The starting design was a 125-residue nanobody that sat mainly along one helix of its target, the UPF0235 protein Meso_3232 from Alphaproteobacteria. Nothing was measured in the lab: every structure and outcome here was a computed prediction. Residues are numbered sequentially along each chain, not by an antibody scheme.

Target: MPPSSWSRRSKNGIEIFVRLTPKSSSDAIEGVTEGPDGQAFLKARVRAIPEAGKANEALERLLASALGVPRRDVAVSSGAASRRKTVSITGDAAPLIASLDTIAEKRQGGGASAET

Starting design: QVQLQESGGGLVQPGGSLRLSCAASGFTVNDYGMSWVRQAPGEGREWVSYIRRGSNVKYYADSVKGRFTIARDNVKNTLYLLMDSLKSDDTAVYYCARSEAVPGPDGIPRVRFVWGQGTQVTVSS

Structure prediction before any mutation:
């Protein structure tokens, strides 16, 4: 069973489902959003334009930085025609899931009481 | 002050059981992701188990699946690790850890852990 509806274990680590907004004013992880019927994804923004893989590369850097893993261990594995992507993250699944859960549940501005 | 105090370690024979406790003060255990992490002599840290804040969603390392159970007691504000079918490979210092997101450089969040002092588990025939 996957640990959450926006992530699942894979053979070499985990896969996460991301809704990416490119051409944004900032690179940021914005938390989890859930649609009807329980579908969920991690929301992220990048400054990069959605051309020639630039947005995907920026997303990979953002996630690698937030998780503290090498950039080579983070790859967009499916990007379909929409902004919805699957990102593969190589590594020990347990600490990756713990870190992702912690990052995804933060409030904007980095603290429980902080305002953005 | 935020503190985590582990207890319940000791010497046990293979096949035995132990229950580790992590008493928390200065915060509510249910408000944070909580983990058990172990370190054997001369080895790096190994993440054993994690329980998601505010839920019973749990994760286990493959090396302990089916043998270990993480649990939270909100009345006692305490985290537990129930260890069954212990093996010599389970010998380690076991740490309780609290995870939190903090602002990193340039505003990208990073995970920080608060650690307890550890409790020794020794499985020896």
């Amino acid at each position: 069973m996957p640990p959450s509806s926006w992530s699942r274990r894979s053979k070499n680590g985990i896969e996460i489902f991301v809704r990416l907004t490119p051409k944004s004013s900032s690179d940021a992880i914005e938390g989890v959003t859930e649609g009807p019927d329980g579908q969920a994804f991690l929301k992220a923004r990048v400054r990069a334009i959605p051309e020639a893989g630039k947005a995907n590369e920026a997303l990979e850097r953002l996630l690698a930085s937030a998780l503290g893993v090498p950039r080579r261990d983070v790859a967009v594995s499916s990007g379909a025609a929409s902004r919805r992507k699957t990102v593969s993250i190589t590594g020990d699944a347990a600490p990756l899931i713990a870190s992702l859960d912690t990052i995804a549940e933060k409030r904007q501005g980095g603290g429980a009481s902080a305002e953005t | 002050q935020v503190q985590l105090q582990e207890s319940g370690g000791g010497l046990v024979q293979p096949g035995g059981s132990l229950r580790l406790s992590c008493a928390a003060s200065g915060f509510t255990v249910n408000d944070y992701g909580m983990s058990w992490v172990r370190q054997a002599p001369g080895e790096g840290r190994e993440w054993v188990s994690y329980i998601r804040r505010g839920s019973n969603v749990k994760y286990y390392a493959d090396s302990v699946k089916g043998r270990f159970t993480i649990a939270r007691d909100n009345v006692k504000n305490t985290l537990y690790l129930l260890m069954d079918s212990l093996k010599s490979d389970d010998t380690a210092v076991y740490y309780c850890a609290r995870s939190e997101a903090v602002p990193g450089p340039d505003g990208i969040p990073r995970v920080r852990f608060v650690w307890g002092q550890g409790t020794q588990v020794t499985v020896s025939s």

Along that helix, the binder's framework Trp47 lay against target Pro95. In CDR2, Tyr50 covered target Ala98 and Asp101, Arg52 paired with Asp101, and Tyr59 touched Ile97 and the target's Pro3. In CDR3, Ser99 hydrogen-bonded to target Thr102, while Val111 nestled among target Ser99, Thr102 and Ile103. Around the edges, binder Arg53 paired with target Glu105, binder Tyr60 and Asp62 held target Arg9, and binder Ile108 reached Leu62 and Ala66 on another target helix.

Judged against the starting baseline, p.Ile108Met with p.Phe113Asn conferred greatly diminished predicted binding. In CDR3, Ile108 had supplied a nonpolar contact with target Leu62 and Ala66, while Phe113 only grazed target Ser99. The variant could not be placed reliably, and the paired result did not show which mutation was responsible.

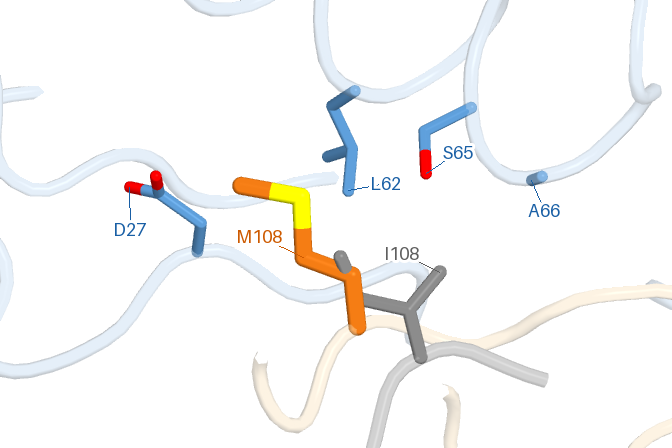
The p.Ile108Met mutation near target Asp27, Leu62, Ser65 and Ala66, with the old side chain gray, the new one orange and target residues blue. Dashes in these pictures mark polar contacts in a single prediction; the description keeps to bonds found in a majority of the models.

Assessing p.Val111Tyr suggested far poorer predicted binding. The compact CDR3 valine had fitted against target Ser99, Thr102 and Ile103, whereas tyrosine gave no trustworthy arrangement. Its ring was probably too large for a position so close to the helix.

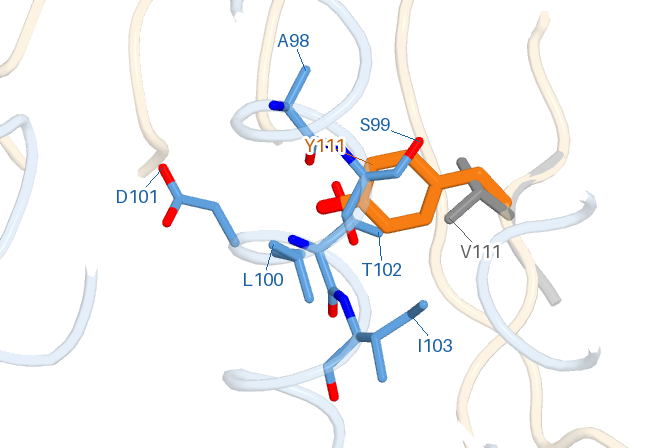
The p.Val111Tyr variant laid onto the baseline pose, beside target Ala98 through Ile103.

On its own, p.Phe113Asn was predicted to perform worse than the baseline. The docking again became uncertain, which the ring's marginal contact with target Ser99 did not readily explain. The loss was smaller than with the double mutation, suggesting that binder Met108 had added to the damage there.

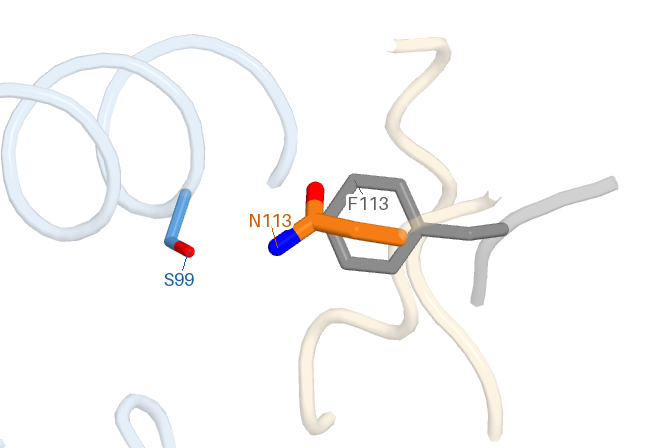
The p.Phe113Asn mutation beside target Ser99.

The p.Tyr59Arg variant, set against the baseline, was expected to bind more weakly. This CDR2 tyrosine had rested on target Pro3 and Ile97, and with arginine no dependable complex emerged. A flexible, charged side chain was plausibly a poor match for that nonpolar patch.

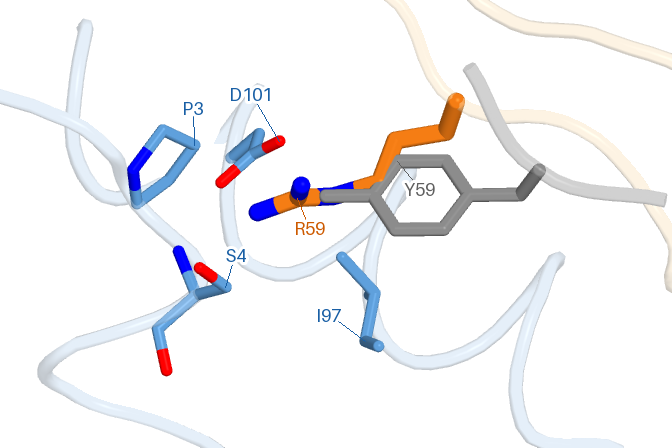
The p.Tyr59Arg mutation with target Pro3, Ser4, Ile97 and Asp101.

The p.Arg53Tyr variant, modelled with the target, seemed about the same as a binder. In CDR2, arginine had formed a salt bridge with target Glu105 but also sat near the positive Arg107. Tyrosine kept the packing against Glu105 and hydrogen-bonded to it, so losing an attraction and a repulsion together may have evened out. The starting design remained the baseline.

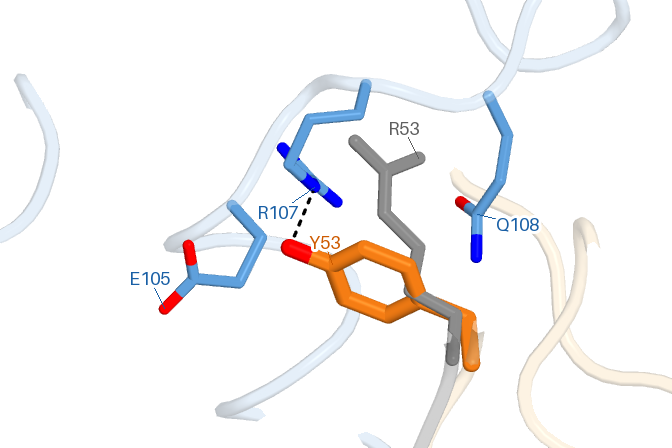
The p.Arg53Tyr mutation with target Glu105, Arg107 and Gln108.

Binding was computed for p.Arg52His with p.Val111Pro, which together helped. In CDR2, His52 exchanged the salt bridge to target Asp101 for a hydrogen bond and leaned on target Pro2. In CDR3, Pro111 kept valine's partners, perhaps while stiffening the loop. The nanobody also shifted, giving its Arg53 a salt bridge to target Asp101, its Val57 a contact with target Pro2, and its Tyr59 a hydrogen bond to the backbone of target Ser4. Neither mutation could be credited alone from this result, and both entered the new baseline.

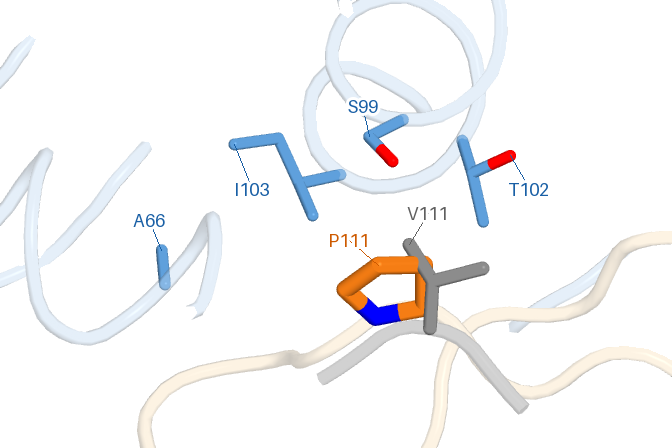
The p.Val111Pro mutation with target Ala66, Ser99, Thr102 and Ile103.

Compared with that baseline, p.Arg53Ser conferred sharply diminished predicted binding. The CDR2 arginine had by then bridged target Asp101 and Glu105, hydrogen-bonded to the Asp101 backbone and lain against Glu105. Serine offered only a hydrogen bond to Glu105. The binder moved, and new contacts from its His52 to target Asp101 and its Asp106 to target Ser65 did not compensate. Since tyrosine had been tolerated, albeit on the earlier baseline, reach and packing may have mattered more than charge alone.

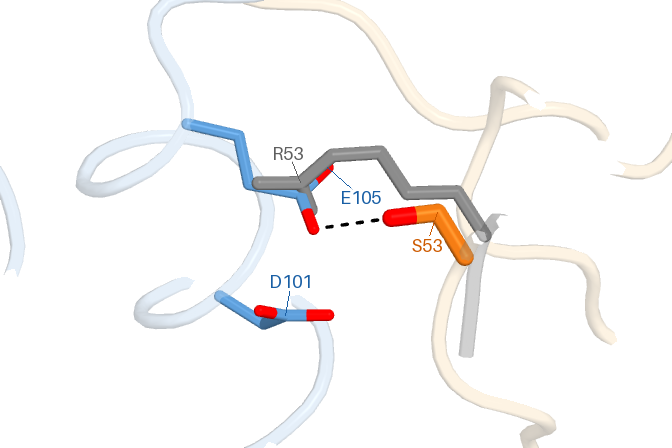
The p.Arg53Ser mutation with target Asp101 and Glu105.

Modelling p.Asp106Gly suggested poorer binding. This CDR3 aspartate had only brushed target Ser65, and glycine made no lasting contact. The binder nevertheless shifted, and its Ala101 lost touch with target Thr102. Glycine's backbone freedom may have loosened the loop, with effects beyond the mutated site.

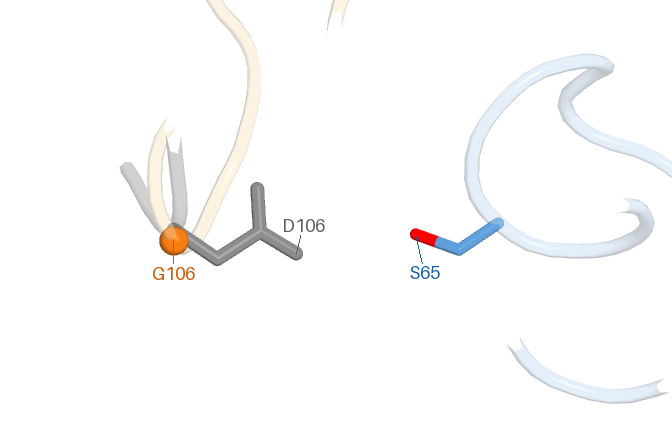
The p.Asp106Gly mutation beside target Ser65.

The variant combining p.Ile108Thr and p.Phe113Leu performed far worse than the baseline in the prediction, with no convincing placement on the target. Threonine put a smaller, polar group where isoleucine had met target Leu62 and Ala66, and leucine removed the ring near target Ser99. Either CDR3 mutation could have contributed, and neither was kept.

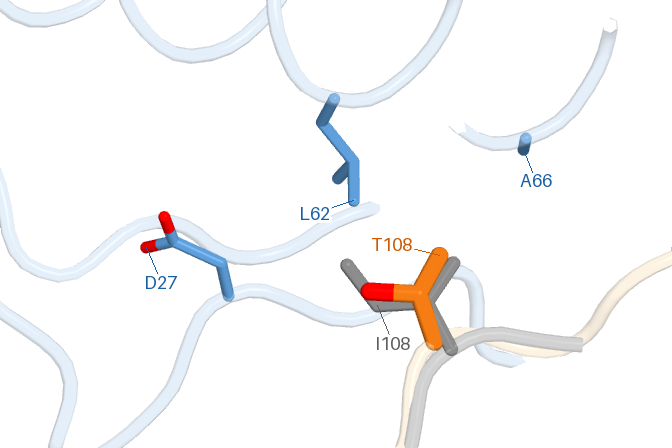
The p.Ile108Thr mutation with target Asp27, Leu62 and Ala66.

The p.Ala101Pro variant, versus the baseline, was predicted to bind tighter. Alanine in CDR3 had touched only target Thr102. Proline kept that contact, reached target Glu105 and made a backbone-to-backbone hydrogen bond with target Gly109, while binder Ile108 gained a contact with target Asp27. The ring probably added surface while restraining the loop in a useful shape. This mutation was carried forward.

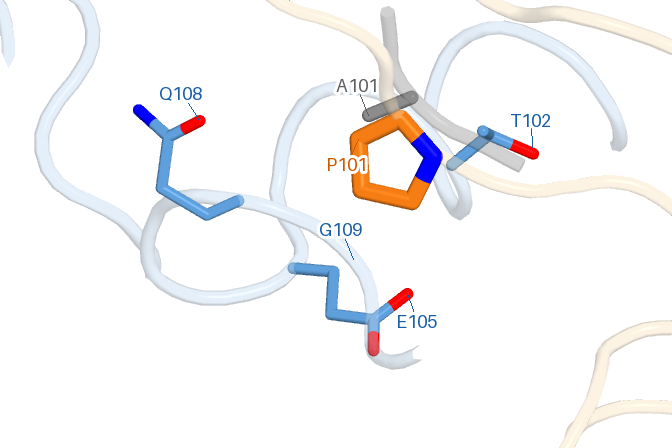
The p.Ala101Pro mutation with target Thr102, Glu105, Gln108 and Gly109.

The variant carrying p.His52Phe and p.Pro101His, modelled in complex, appeared to be a much weaker binder. Phenylalanine could not reproduce the hydrogen bond from CDR2 His52 to target Asp101, and histidine replaced the CDR3 proline that had fitted against target Thr102 and Glu105. Either loss might have mattered, but the complex was too uncertain to show new contacts.

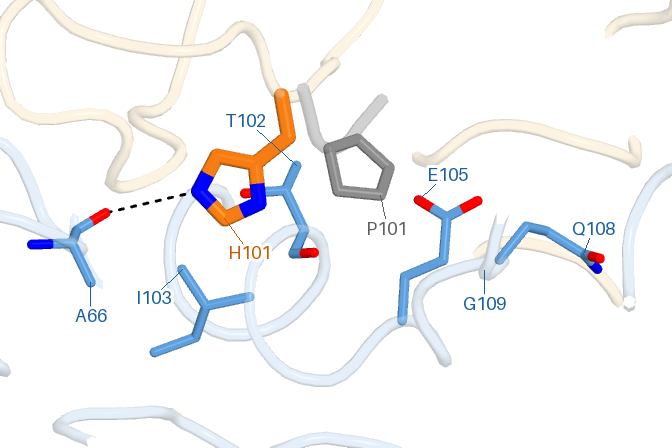
The p.Pro101His mutation with target Ala66, Thr102, Ile103, Glu105, Gln108 and Gly109.

Binding was computed for p.Tyr50Thr with p.Ser99Asn, which hurt it badly. In CDR2, Tyr50 had covered target Ala98 and Asp101 and hydrogen-bonded to the latter, while CDR3 Ser99 had touched and hydrogen-bonded to target Thr102. No reliable binding mode remained. Threonine may have been too short or asparagine too bulky, though the effects were not separated.

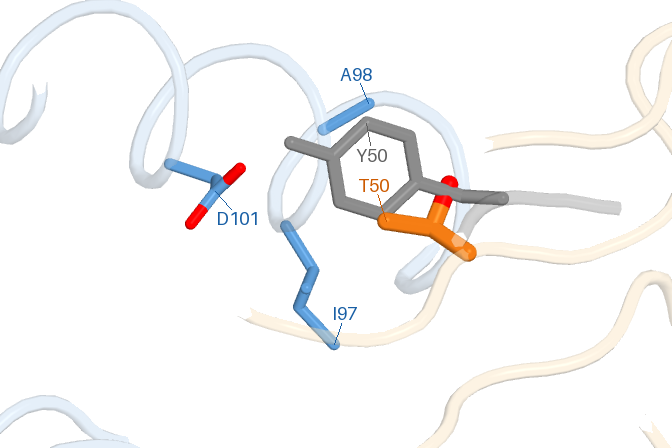
The p.Tyr50Thr mutation with target Ile97, Ala98 and Asp101.

Judged against the baseline, p.Pro103Ile conferred improved predicted binding. This CDR3 proline had rested on target Gln108, whereas isoleucine found no consistent partner, and binder Ile108 lost its contact with target Asp27. The contacts therefore did not explain the gain. The mutation joined the baseline.

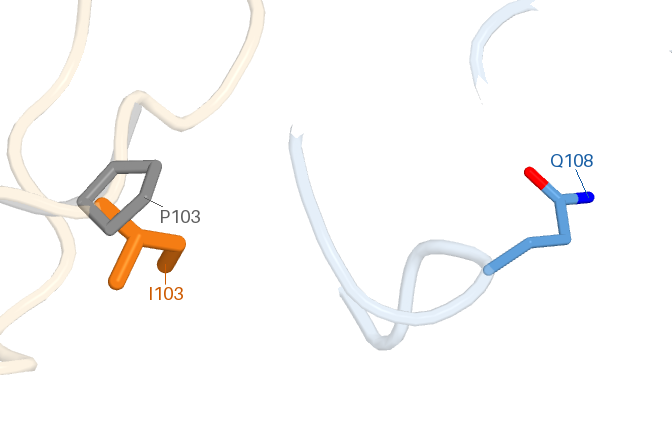
The p.Pro103Ile mutation beside target Gln108.

Modelling p.His52Ile with p.Tyr59Ser suggested much poorer binding. In CDR2, His52 had linked target Pro2 and Asp101, while Tyr59 had lain across target Pro3, Ser4 and Ile97 and hydrogen-bonded to Ser4. The variant could not be docked with confidence. Removing both rings probably undermined the hold on the target's N terminus, although each mutation's share was unknown.

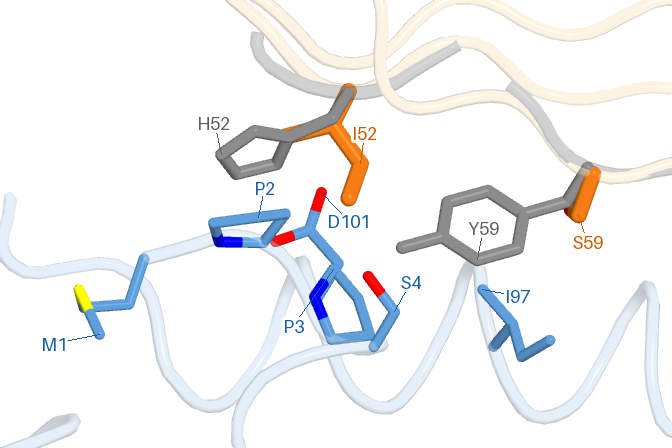
The p.His52Ile and p.Tyr59Ser variant laid onto the baseline pose, with target Met1 through Ser4, Ile97 and Asp101.

The p.Pro111Val reversion was predicted to perform far worse than the baseline. Valine still met target Ser99 and Thr102 but no longer reached Ile103. Elsewhere, binder Tyr59 lost its packing and side-chain hydrogen bond with target Ser4, and binder Arg110 lost its hydrogen bond to the backbone of target Ser65. This isolated Pro111 as important in this background, probably because it shaped CDR3 and helped seat the whole binder. Proline was retained.

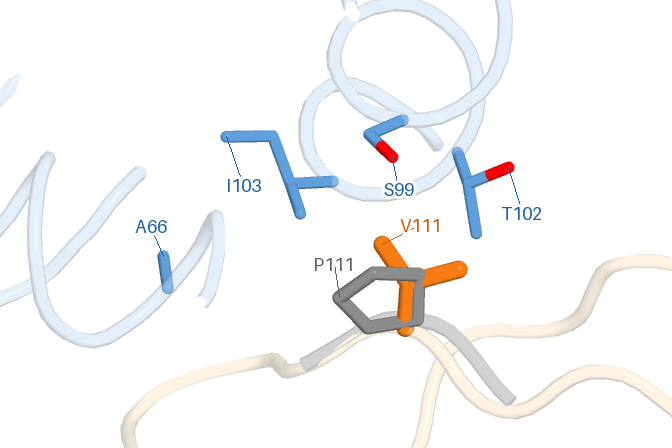
The p.Pro111Val mutation with target Ala66, Ser99, Thr102 and Ile103.

The best design overall carried p.Arg52His, p.Ala101Pro, p.Pro103Ile and p.Val111Pro. Its interface was confidently modelled, and its predicted binding was far better than that of the starting design.

Final design: QVQLQESGGGLVQPGGSLRLSCAASGFTVNDYGMSWVRQAPGEGREWVSYIHRGSNVKYYADSVKGRFTIARDNVKNTLYLLMDSLKSDDTAVYYCARSEPVIGPDGIPRPRFVWGQGTQVTVSS

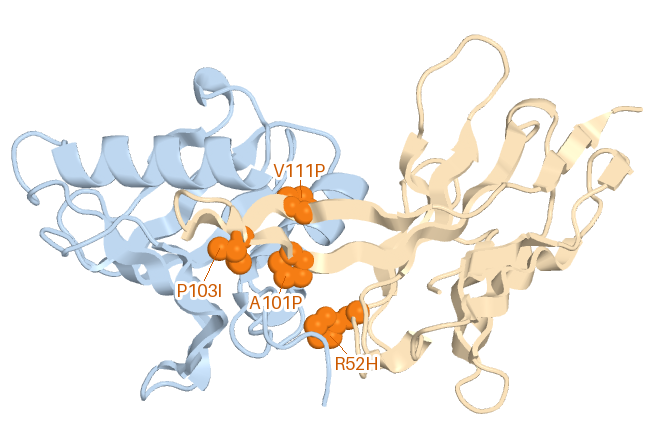
The whole final complex, with the target pale blue, the binder pale orange and side chains that differ from the start as orange spheres.

The predictions favored a binder that covered the target helix from Ala94 to Ile103 and held the surfaces beside it. On the framework and CDR2 side, that meant aromatic rings at binder positions 47, 50 and 59, a hydrogen-bonding partner for target Asp101 at 52, and an acid at 62 opposite target Arg9. Binder position 53 appeared to need a side chain large enough to lie against target Glu105. In CDR3, the favored arrangement had prolines at 101 and 111, a small hydroxyl at 99 for target Thr102, and isoleucine at 108 for target Leu62 and Ala66, although positions 50, 52, 99 and 108 were only mutated in pairs, and 47 and 62 never were. Binder Ile103, Asp106 and Phe113 were preferred despite little direct contact, so proline did not suit every loop position, and peripheral residues were not freely replaceable. The predictions argued against tyrosine or a return to valine at binder position 111, serine at 53, arginine at 59, glycine at 106 and asparagine at 113.